# Side-chain edits in a nanobody against a STAS domain protein

The target is a STAS domain protein from Planctomycetaceae.

Target sequence: MPVAPQITNLDQATVVALGPDYKNITEEIVGSASNVLMTAAANEQPNLVLDFADIEFFGSSFIEVLFRVWKRLQQRGGRFALANVSTYCHEVLKTTHLDSIWPVCATVDDAARVLKTPV

Starting nanobody, numbered sequentially along the chain: QVQLVESGGGLVQAGDSLRLSCAASGRTYSYPSIGWFRQALGKEREFVAVITWGGGDTYYTDSVKGRFTISRDNAKNTVYLQMNSLKPEDTAVYYCARADFSGAGLLRNPNYYYYWGQGTQVTVSS

Co-folded model of the target and the binder:
């Protein structure tokens, strides 16, 4: 049975885990990933954590999705953080300088704590 | 529970060097971002330097570039701040702090650091 994306509501953030079907975020599935994330970005809680635990690869189209999500959150006074990022995905974020925009955290709990702290 | 302990402060003369240590205990499997901040008497706490989680990139405030070097010994779970060519203006209480994320543009803001040491005094006489 496929595992659907999970949206979990914490006090300080909405957490999205896309699940194992999103291991490689290709052009064929980037649209469904976008739909999940944009739905979560409309949640009452304006802070969002994307859990990267199942994500092993993503391309530039997914980066565009992340920017759209971030912009939606900002319009609502919310913030965006990434958690459980693999070494490979982290190097991609560093190369594109996205880790200077979004906190990249070891765990979901760390990310939620970072988003709780006013800045 | 994460604990941070600074050491290595003291009284020195202008032009001298000191090395501060920040020893961390608790969660040791993700190499945290460790920042150094300082607070002079009557002033706000200011960013000095950070070594980031993951890649170990280093960043400095402009007034210390070329004089201060931050480094990490992962085996000892300790971060060092080597302070060369000290000036009276460097006199402050120095704090180390821990953030469990990377991203140097964000790590200059002390509000991103959840865990703080109690500080070590550095006094530089002219």
């Amino acid at each position: 049975m496929p595992v659907a994306p999970q949206i979990t509501n914490l006090d300080q953030a909405t957490v999205v885990a896309l699940g194992p079907d999103y291991k490689n975020i290709t052009e064929e599935i980037v649209g469904s990933a976008s739909n999940v994330l944009m739905t979560a970005a409309a949640n009452e809680q304006p802070n969002l954590v994307l859990d990267f635990a199942d994500i092993e690869f993503f391309g530039s189209s997914f980066i565009e999705v992340l920017f759209r999500v971030w912009k939606r959150l900002q319009q609502r006074g919310g913030r965006f953080a990434l958690a459980n990022v693999s070494t490979y995905c982290h190097e991609v974020l560093k190369t594109t300088h996205l880790d200077s925009i979004w906190p990249v955290c070891a765990t979901v709990d760390d990310a939620a704590r970072v988003l709780k702290t006013p800045v | 529970q994460v604990q941070l302990v600074e050491s290595g402060g003291g009284l020195v003369q202008a032009g001298d060097s000191l090395r501060l240590s920040c020893a961390a205990s608790g969660r040791t499997y993700s190499y945290p971002s460790i920042g150094w901040f300082r607070q002079a008497l009557g002033k706000e706490r200011e960013f000095v330097a950070v070594i980031t989680w993951g890649g170990g990139d280093t960043y400095y405030t402009d007034s210390v570039k070329g004089r201060f070097t931050i480094s990490r010994d992962n085996a000892k779970n300790t971060v060092y701040l080597q302070m060369n060519s000290l000036k009276p203006e460097d006199t402050a209480v120095y704090y180390c702090a821990r953030a469990d994320f990377s991203g140097a543009g964000l790590l200059r803001n002390p509000n991103y650091y959840y865990y703080w040491g109690q500080g070590t005094q550095v006094t530089v006489s002219s």

Every statement about binding here is inferred from computed structures; nothing has been measured.

## CDR3 beside the target's C-terminal end

The candidate with N111→S is predicted to bind the target about as avidly as the reference, which at this point is the starting nanobody. Binder residue N111 sits late in CDR3 and only grazes the target's T117, P118 and V119. S111 rests against V119 instead. Both side chains are small and polar, and the contact is minor either way, which probably explains the small effect. The reference stays unchanged.

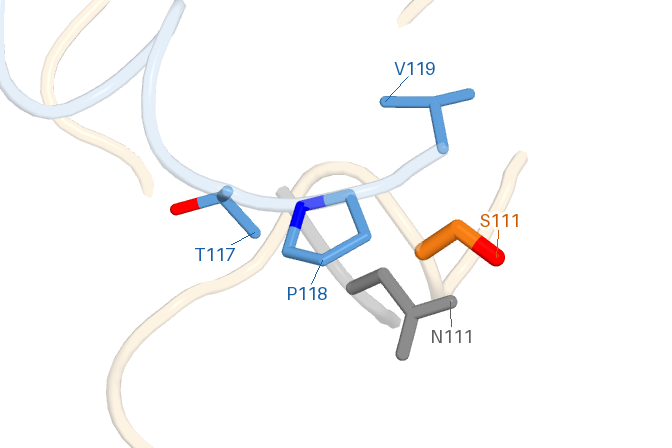
Close-up of N111→S with target residues T117, P118 and V119; the old side chain is gray, the new one orange and the target's residues blue. In every panel, a dashed line is a polar contact in that particular model; the text goes by what most predictions agree on, which may be fewer bonds.

## CDR3 against P103 and V114

Assessed F101→I; the candidate is predicted to outperform the reference by a large margin. In the reference, the binder's F101 lies early in CDR3 and presses against the target's P103, C105 and V114. I101 keeps P103 and V114 but gives up C105, so a count of neighbours does not explain the gain. A plausible reading is that a smaller, non-aromatic side chain suits this nonpolar patch better than a flat ring does. The edit is carried forward, and I101 belongs to the new reference.

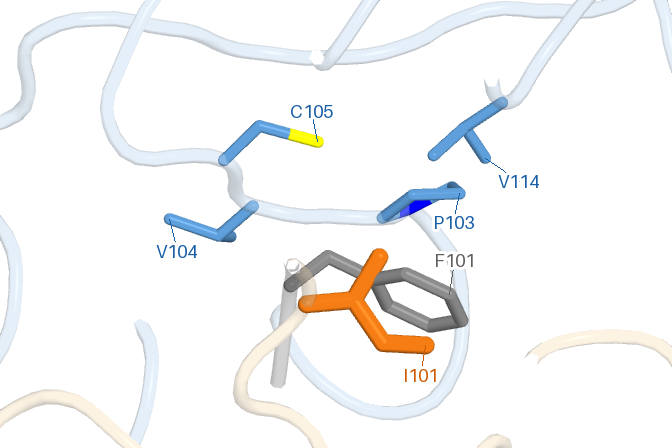
Close-up of F101→I with target residues P103, V104, C105 and V114.

## CDR3 along the S100 to P103 loop

With L106→I + Y114→M in place, predicted binding to the target is far weaker than for the reference. The binder's L106, in the middle of CDR3, covers the target's S100 and P103, while Y114, near the end of CDR3, lies against V114 and T117. For the edited binder, the model does not settle on a trustworthy placement of either new side chain. Both replacements are still nonpolar, so the known contacts do not explain the size of the drop, and the pair cannot be separated. The reference is kept.

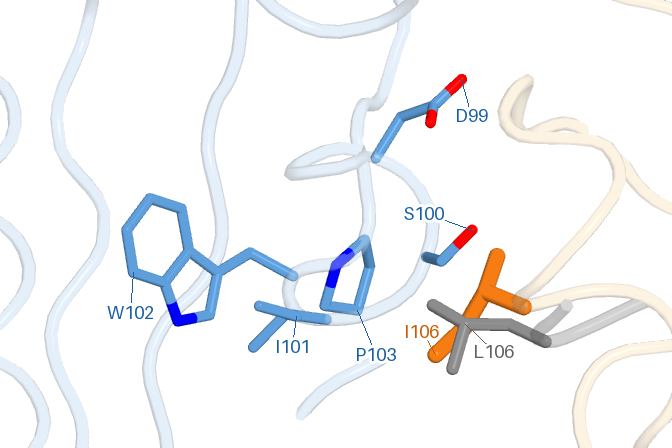
Close-up of L106→I with target residues D99, S100, I101, W102 and P103.

L106→N + N109→K: predicted binding deteriorates sharply versus the reference. The binder's L106 is again the residue covering S100 and P103, and N109, a little further along CDR3, makes only a glancing contact with the target's V119. Neither replacement can be placed with confidence. Asparagine is polar where leucine is greasy, which probably serves P103 poorly, but the new lysine changes at the same time and its share is unknown. The reference does not change.

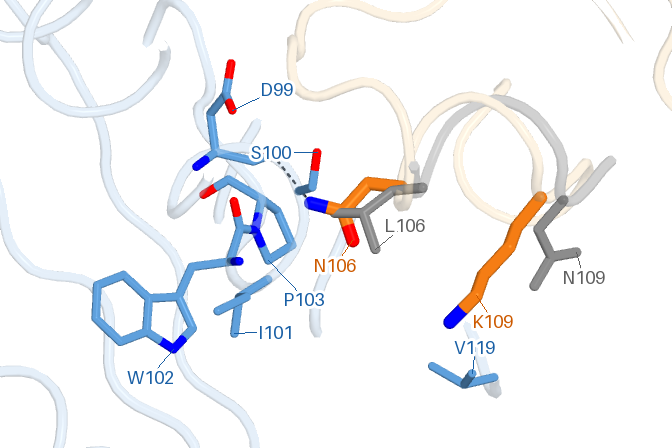
Close-up of L106→N + N109→K with target residues D99, S100, I101, W102, P103 and V119.

## CDR2 and the D110 to R113 helix

Under the W53→V + D100→Y + Y114→F variant, interaction with the target is predicted to be disfavoured. In the reference, the binder's W53, in CDR2, spreads over the target's H90, V104, C105 and A106. V53 holds no lasting contact there, probably because valine is too small to replace the tryptophan.

The other two edits look milder. D100, at the start of CDR3, sits against the target's D110 despite their matching negative charges; Y100 still touches D110 and adds packing and a hydrogen bond to R113. F114 keeps its tyrosine's contacts with V114 and T117. The lost tryptophan surface is the clearest deficit, though the three edits are not tested apart. The candidate is dropped.

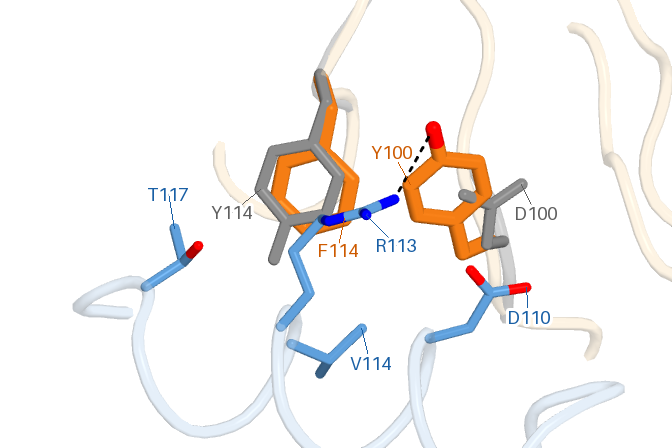
Close-up of D100→Y + Y114→F with target residues D110, R113, V114 and T117.

Against the target, the D100→W + I101→Y + Y114→W variant is predicted to perform far worse than the reference. It replaces the binder's D100 beside D110, I101 against P103 and V114, and Y114 against V114 and T117. No reliable position emerges for any of the three new side chains. All are bulky aromatics, so crowding is a reasonable suspicion, but the blame cannot be divided among them. The reference remains in place.

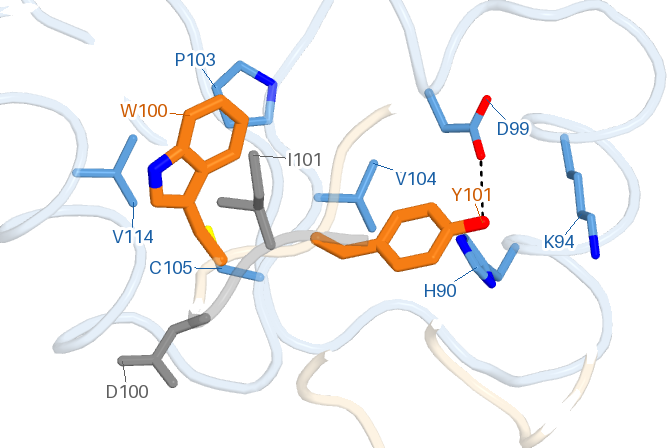
Close-up of D100→W + I101→Y with target residues H90, K94, D99, P103, V104, C105 and V114.

## CDR3 from V119 back to the loop

The candidate with N111→L should, by prediction, bind the target about as avidly as the reference. Binder residue N111 now packs on the target's V119, and L111 does the same. Serine, asparagine and leucine all give similar predicted results here, so this edge of the interface appears to tolerate both polar and greasy side chains. The reference stands.

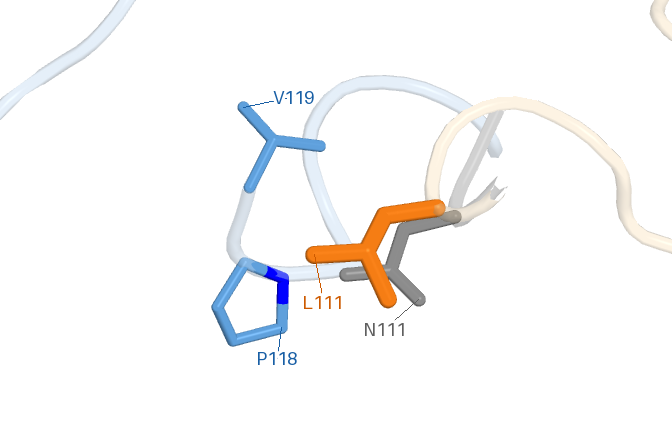
Close-up of N111→L with target residues P118 and V119.

Assessed L106→M; the candidate is predicted to underperform the reference. This edit stands alone, so the result belongs to position 106. The binder's L106 touches the target's S100 and P103; M106 touches both and also reaches I101 and W102. Elsewhere, the binder's W53 loses its packing on A106. The wider local contact does not explain a weaker prediction, though the loss at W53 may contribute. Leucine stays in the reference.

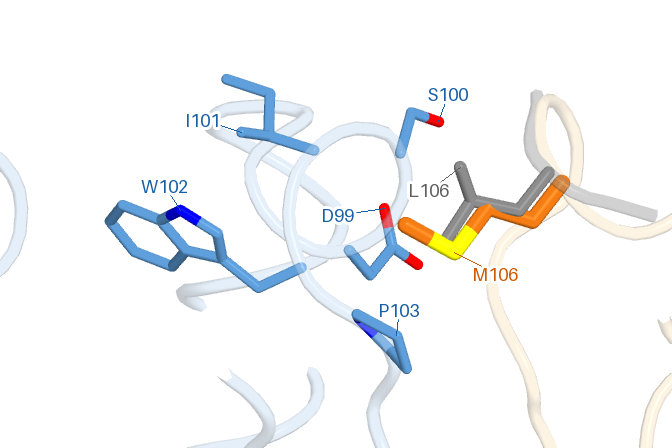
Close-up of L106→M with target residues D99, S100, I101, W102 and P103.

With G103→H + Y112→S in place, binding to the target is predicted to be far weaker than for the reference. The binder's G103, in CDR3, has no side chain and lightly brushes the target's D99. Y112, near the end of CDR3, hydrogen-bonds to R79 and packs on P103, V114 and V119. The model gives no dependable placement for H103 or S112. Serine is too small to cover what the tyrosine covers, a likely part of the problem, while the histidine adds bulk at the glycine. This candidate alone cannot say which matters more. The reference is retained.

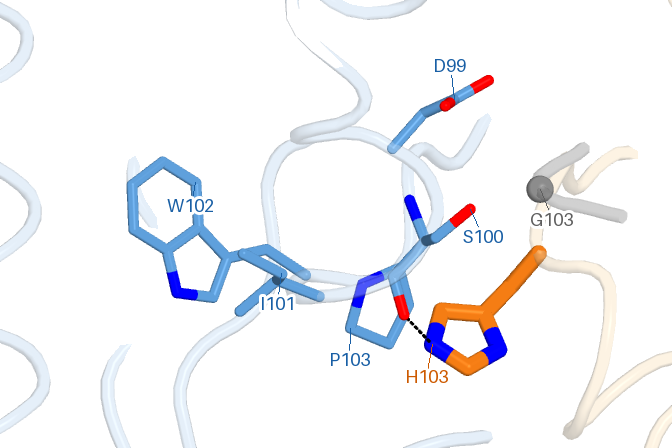
Close-up of G103→H with target residues D99, S100, I101, W102 and P103.

## CDR1 and the rings of CDR3

Y29→F + I101→F: predicted binding falls far below the reference. The binder's Y29, in CDR1, has no lasting contact with the target, whereas I101 packs on P103 and V114. Neither phenylalanine is placed reliably. The second edit restores the starting nanobody's residue at 101, so a large drop agrees with the earlier large gain from isoleucine. It again suggests that an aromatic ring is a poor fit at this spot, although Y29→F is also present. Isoleucine remains in the reference.

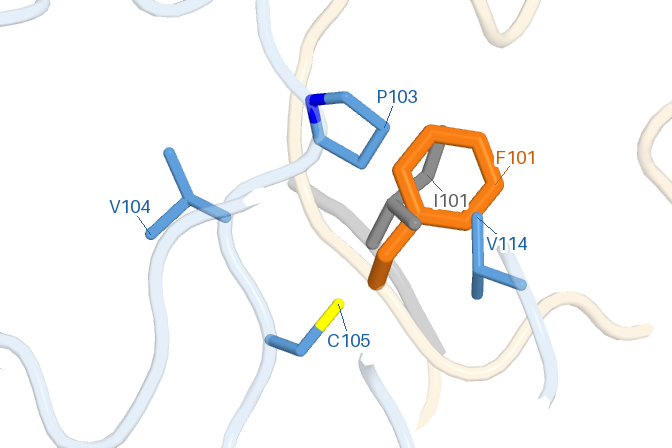
Close-up of I101→F with target residues P103, V104, C105 and V114.

Under the Y112→D variant, interaction with the target is predicted to be strongly disfavoured. Here the position is tested alone. The reference's Y112 combines a hydrogen bond to the target's R79 with packing on P103, V114 and V119. D112 has no trustworthy pose, so its own contacts remain unknown. Aspartate could in principle attract the positively charged R79, but it is small and charged, and probably cannot replace a ring resting on three nonpolar residues. The tyrosine is kept.

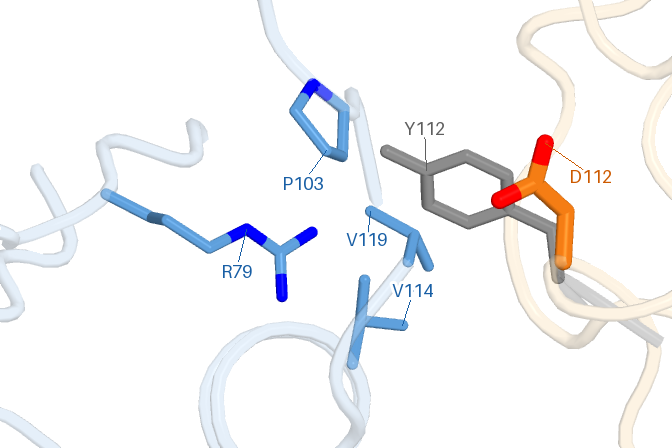
Y112→D laid onto the earlier design's pose, with target residues R79, P103, V114 and V119.

Against the target, the L106→F variant is predicted to perform worse than the reference. F106 touches the target's S100, I101, W102 and P103, a broader reach than that of L106. Other binder residues rearrange too: Y29 gains a hydrogen bond to D110, I101 swaps P103 for C105, and Y112 adds T117 while N111 lets go of V119. The larger ring may fill its own site at its neighbours' expense. The reference keeps leucine.

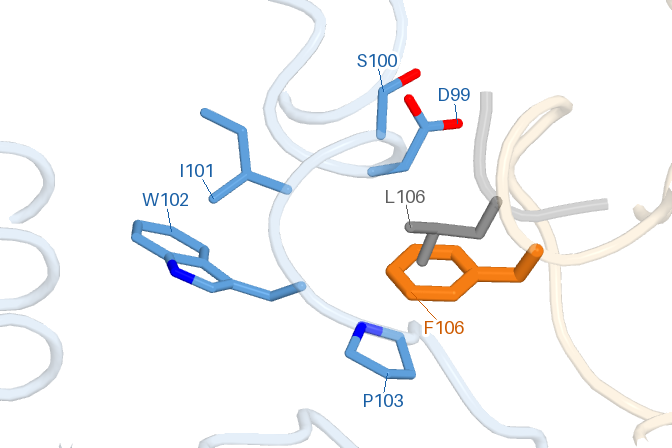
Close-up of L106→F with target residues D99, S100, I101, W102 and P103.

## Charges around D110, K94 and D99

The candidate with W53→T + D100→R + N109→Y is predicted to bind the target far less avidly than the reference. The binder's R100 forms a salt bridge with the target's D110, relieving the clash of like charges there, but it also brings a positive charge close to R113 while packing on R113 and V114. T53 loses every steady contact that W53 makes with H90, V104, C105 and A106, and Y109 finds none of its own. The binder's N111 gains a hydrogen bond to the backbone of P118. As with valine, threonine is probably too small to stand in for the tryptophan, but the three edits remain entangled. Nothing is carried forward.

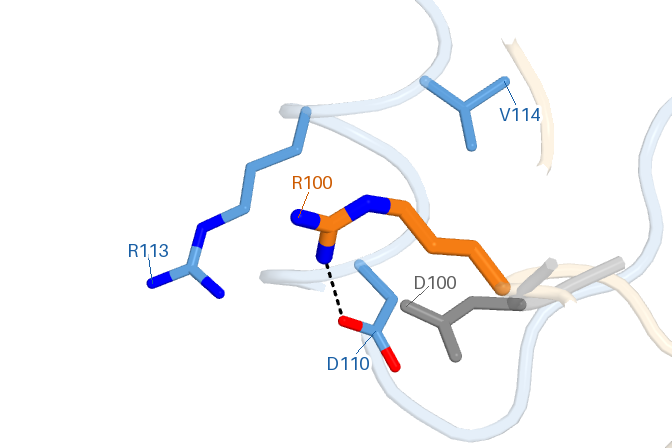
Close-up of D100→R with target residues D110, R113 and V114.

Assessed G54→T + D57→E + L106→R; the candidate is predicted to underperform the reference by a large margin. In CDR2, the binder's G54 skims the target's H90, and D57 forms a salt bridge with K94. In CDR3, L106 covers S100 and P103. None of the new side chains is placed with confidence. Glutamate retains the negative charge of D57, whereas arginine puts a positive charge where a greasy side chain had met P103, so the arginine is a plausible culprit. The combination does not prove it. The reference is unchanged.

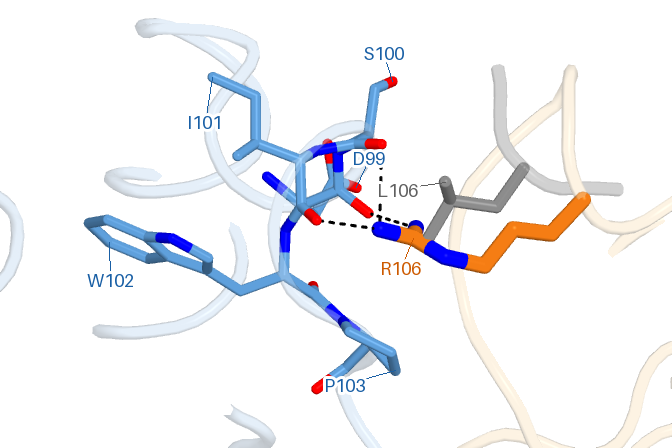
Close-up of L106→R with target residues D99, S100, I101, W102 and P103.

With G103→R in place, predicted binding to the target is far weaker than for the reference. This time position 103 changes alone. The binder's glycine barely meets the target's D99, and the arginine has no reliable placement. Opposite charges might have been expected to help beside D99, yet the prediction goes the other way; a long side chain probably does not fit where glycine leaves room. Glycine stays.

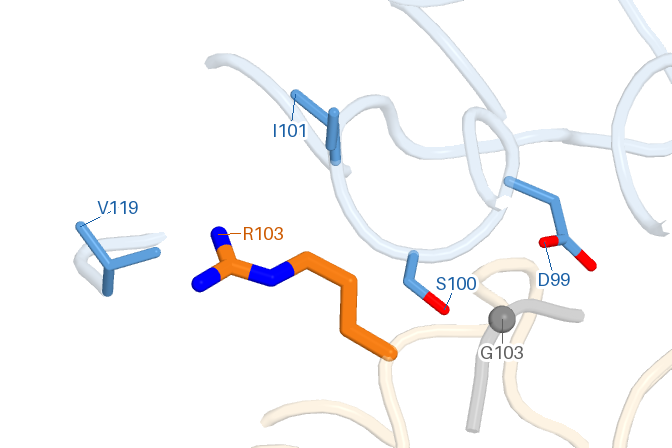
Close-up of G103→R with target residues D99, S100, I101 and V119.

## CDR1 and the edge of CDR3

Y29→F + P32→A + Y114→I: predicted binding improves over the reference. The binder's positions 29 and 32, both in CDR1, have no steady contact with the target before or after. I114 exchanges the tyrosine's packing on V114 and T117 for packing on R113. Nearby, the binder's Y31 gains contact with A106, while W53 loses V104. These mixed changes do not clearly explain the improvement, and no single edit can claim it. All three are carried forward into the new reference.

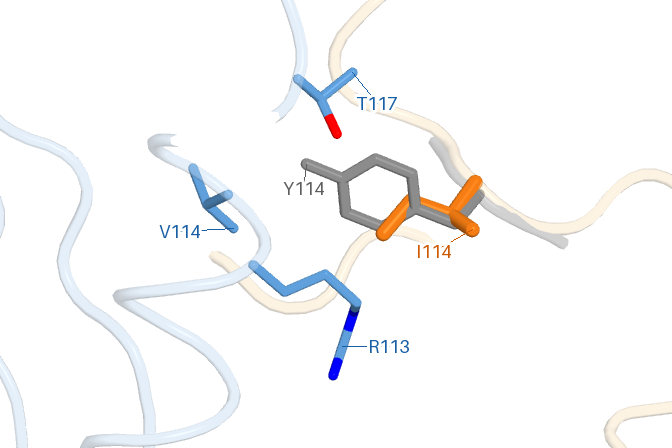
Close-up of Y114→I with target residues R113, V114 and T117.

Under the Y31→H + R108→L variant, interaction with the target is predicted to be favoured over the reference. The binder's Y31, in CDR1, packs on the target's A106; H31 keeps that contact and adds a hydrogen bond to D110. R108, in CDR3, has no steady contact, and neither does L108. W53 regains its packing on V104 and hydrogen-bonds to that residue's backbone. In exchange, the binder's R27 trades its salt bridge with D110 for packing on R113, and Y112 loses V114. A polar histidine beside an acidic residue is a sensible source of some of the gain, but the leucine's share is unknown. Both edits are carried forward.

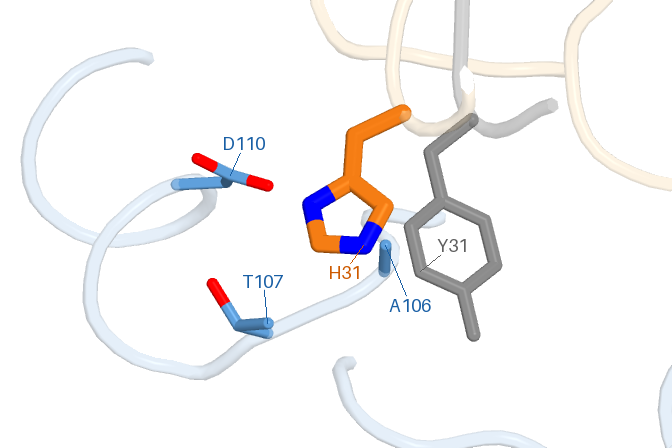
Close-up of Y31→H with target residues A106, T107 and D110.

## The complete interface

This last candidate is the overall best, and it is predicted to bind far better than the starting nanobody. It carries Y29→F, Y31→H, P32→A, F101→I, R108→L and Y114→I.

Final nanobody sequence: QVQLVESGGGLVQAGDSLRLSCAASGRTFSHASIGWFRQALGKEREFVAVITWGGGDTYYTDSVKGRFTISRDNAKNTVYLQMNSLKPEDTAVYYCARADISGAGLLLNPNYYIYWGQGTQVTVSS

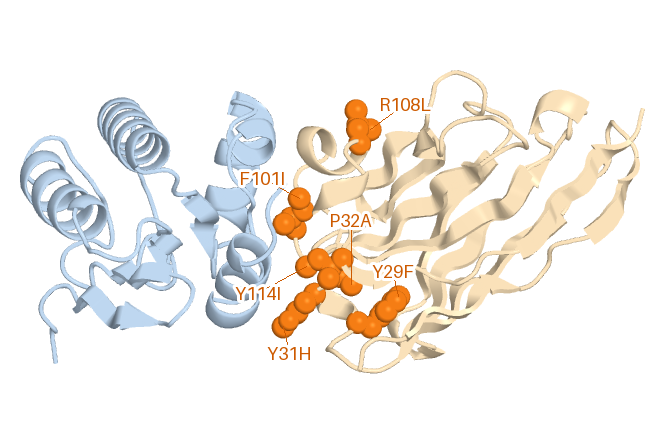
The whole final complex, with the target pale blue, the binder pale orange and the side chains that differ from the start shown as orange spheres.

## What this target wants from a binder

The predictions favor a compact, nonpolar side chain at binder position 101, facing the target's P103 and V114. Isoleucine does much better than phenylalanine there, and the one candidate with tyrosine, which has other edits too, also does badly. At 106, leucine is the best choice seen against S100 and P103. Methionine and phenylalanine are each worse on their own despite touching more of the target, and isoleucine, asparagine and arginine appear only in losing combinations.

The predictions also favor keeping a broad aromatic residue at 53, over H90, V104, C105 and A106. Small replacements lose those contacts, though they are never tested alone. Tyrosine at 112 is worth keeping, since aspartate alone is very damaging, and so is glycine at 103, where arginine alone is equally so.

For charge, an acidic residue at 57 pairs with K94, and D100 pairs with R113 in the final model while sitting uncomfortably close to D110. Replacements at both positions occur only in losing combinations, so their importance is likely but unproven. Histidine at 31 offers D110 a polar partner.

Position 111 is tolerant, and 114 is unsettled: isoleucine belongs to a winning group, while methionine, phenylalanine and tryptophan belong to losing ones. Above all, the predictions advise against adding bulk at 103, putting aromatic rings at 101, or assuming that more contacts at 106 mean tighter binding.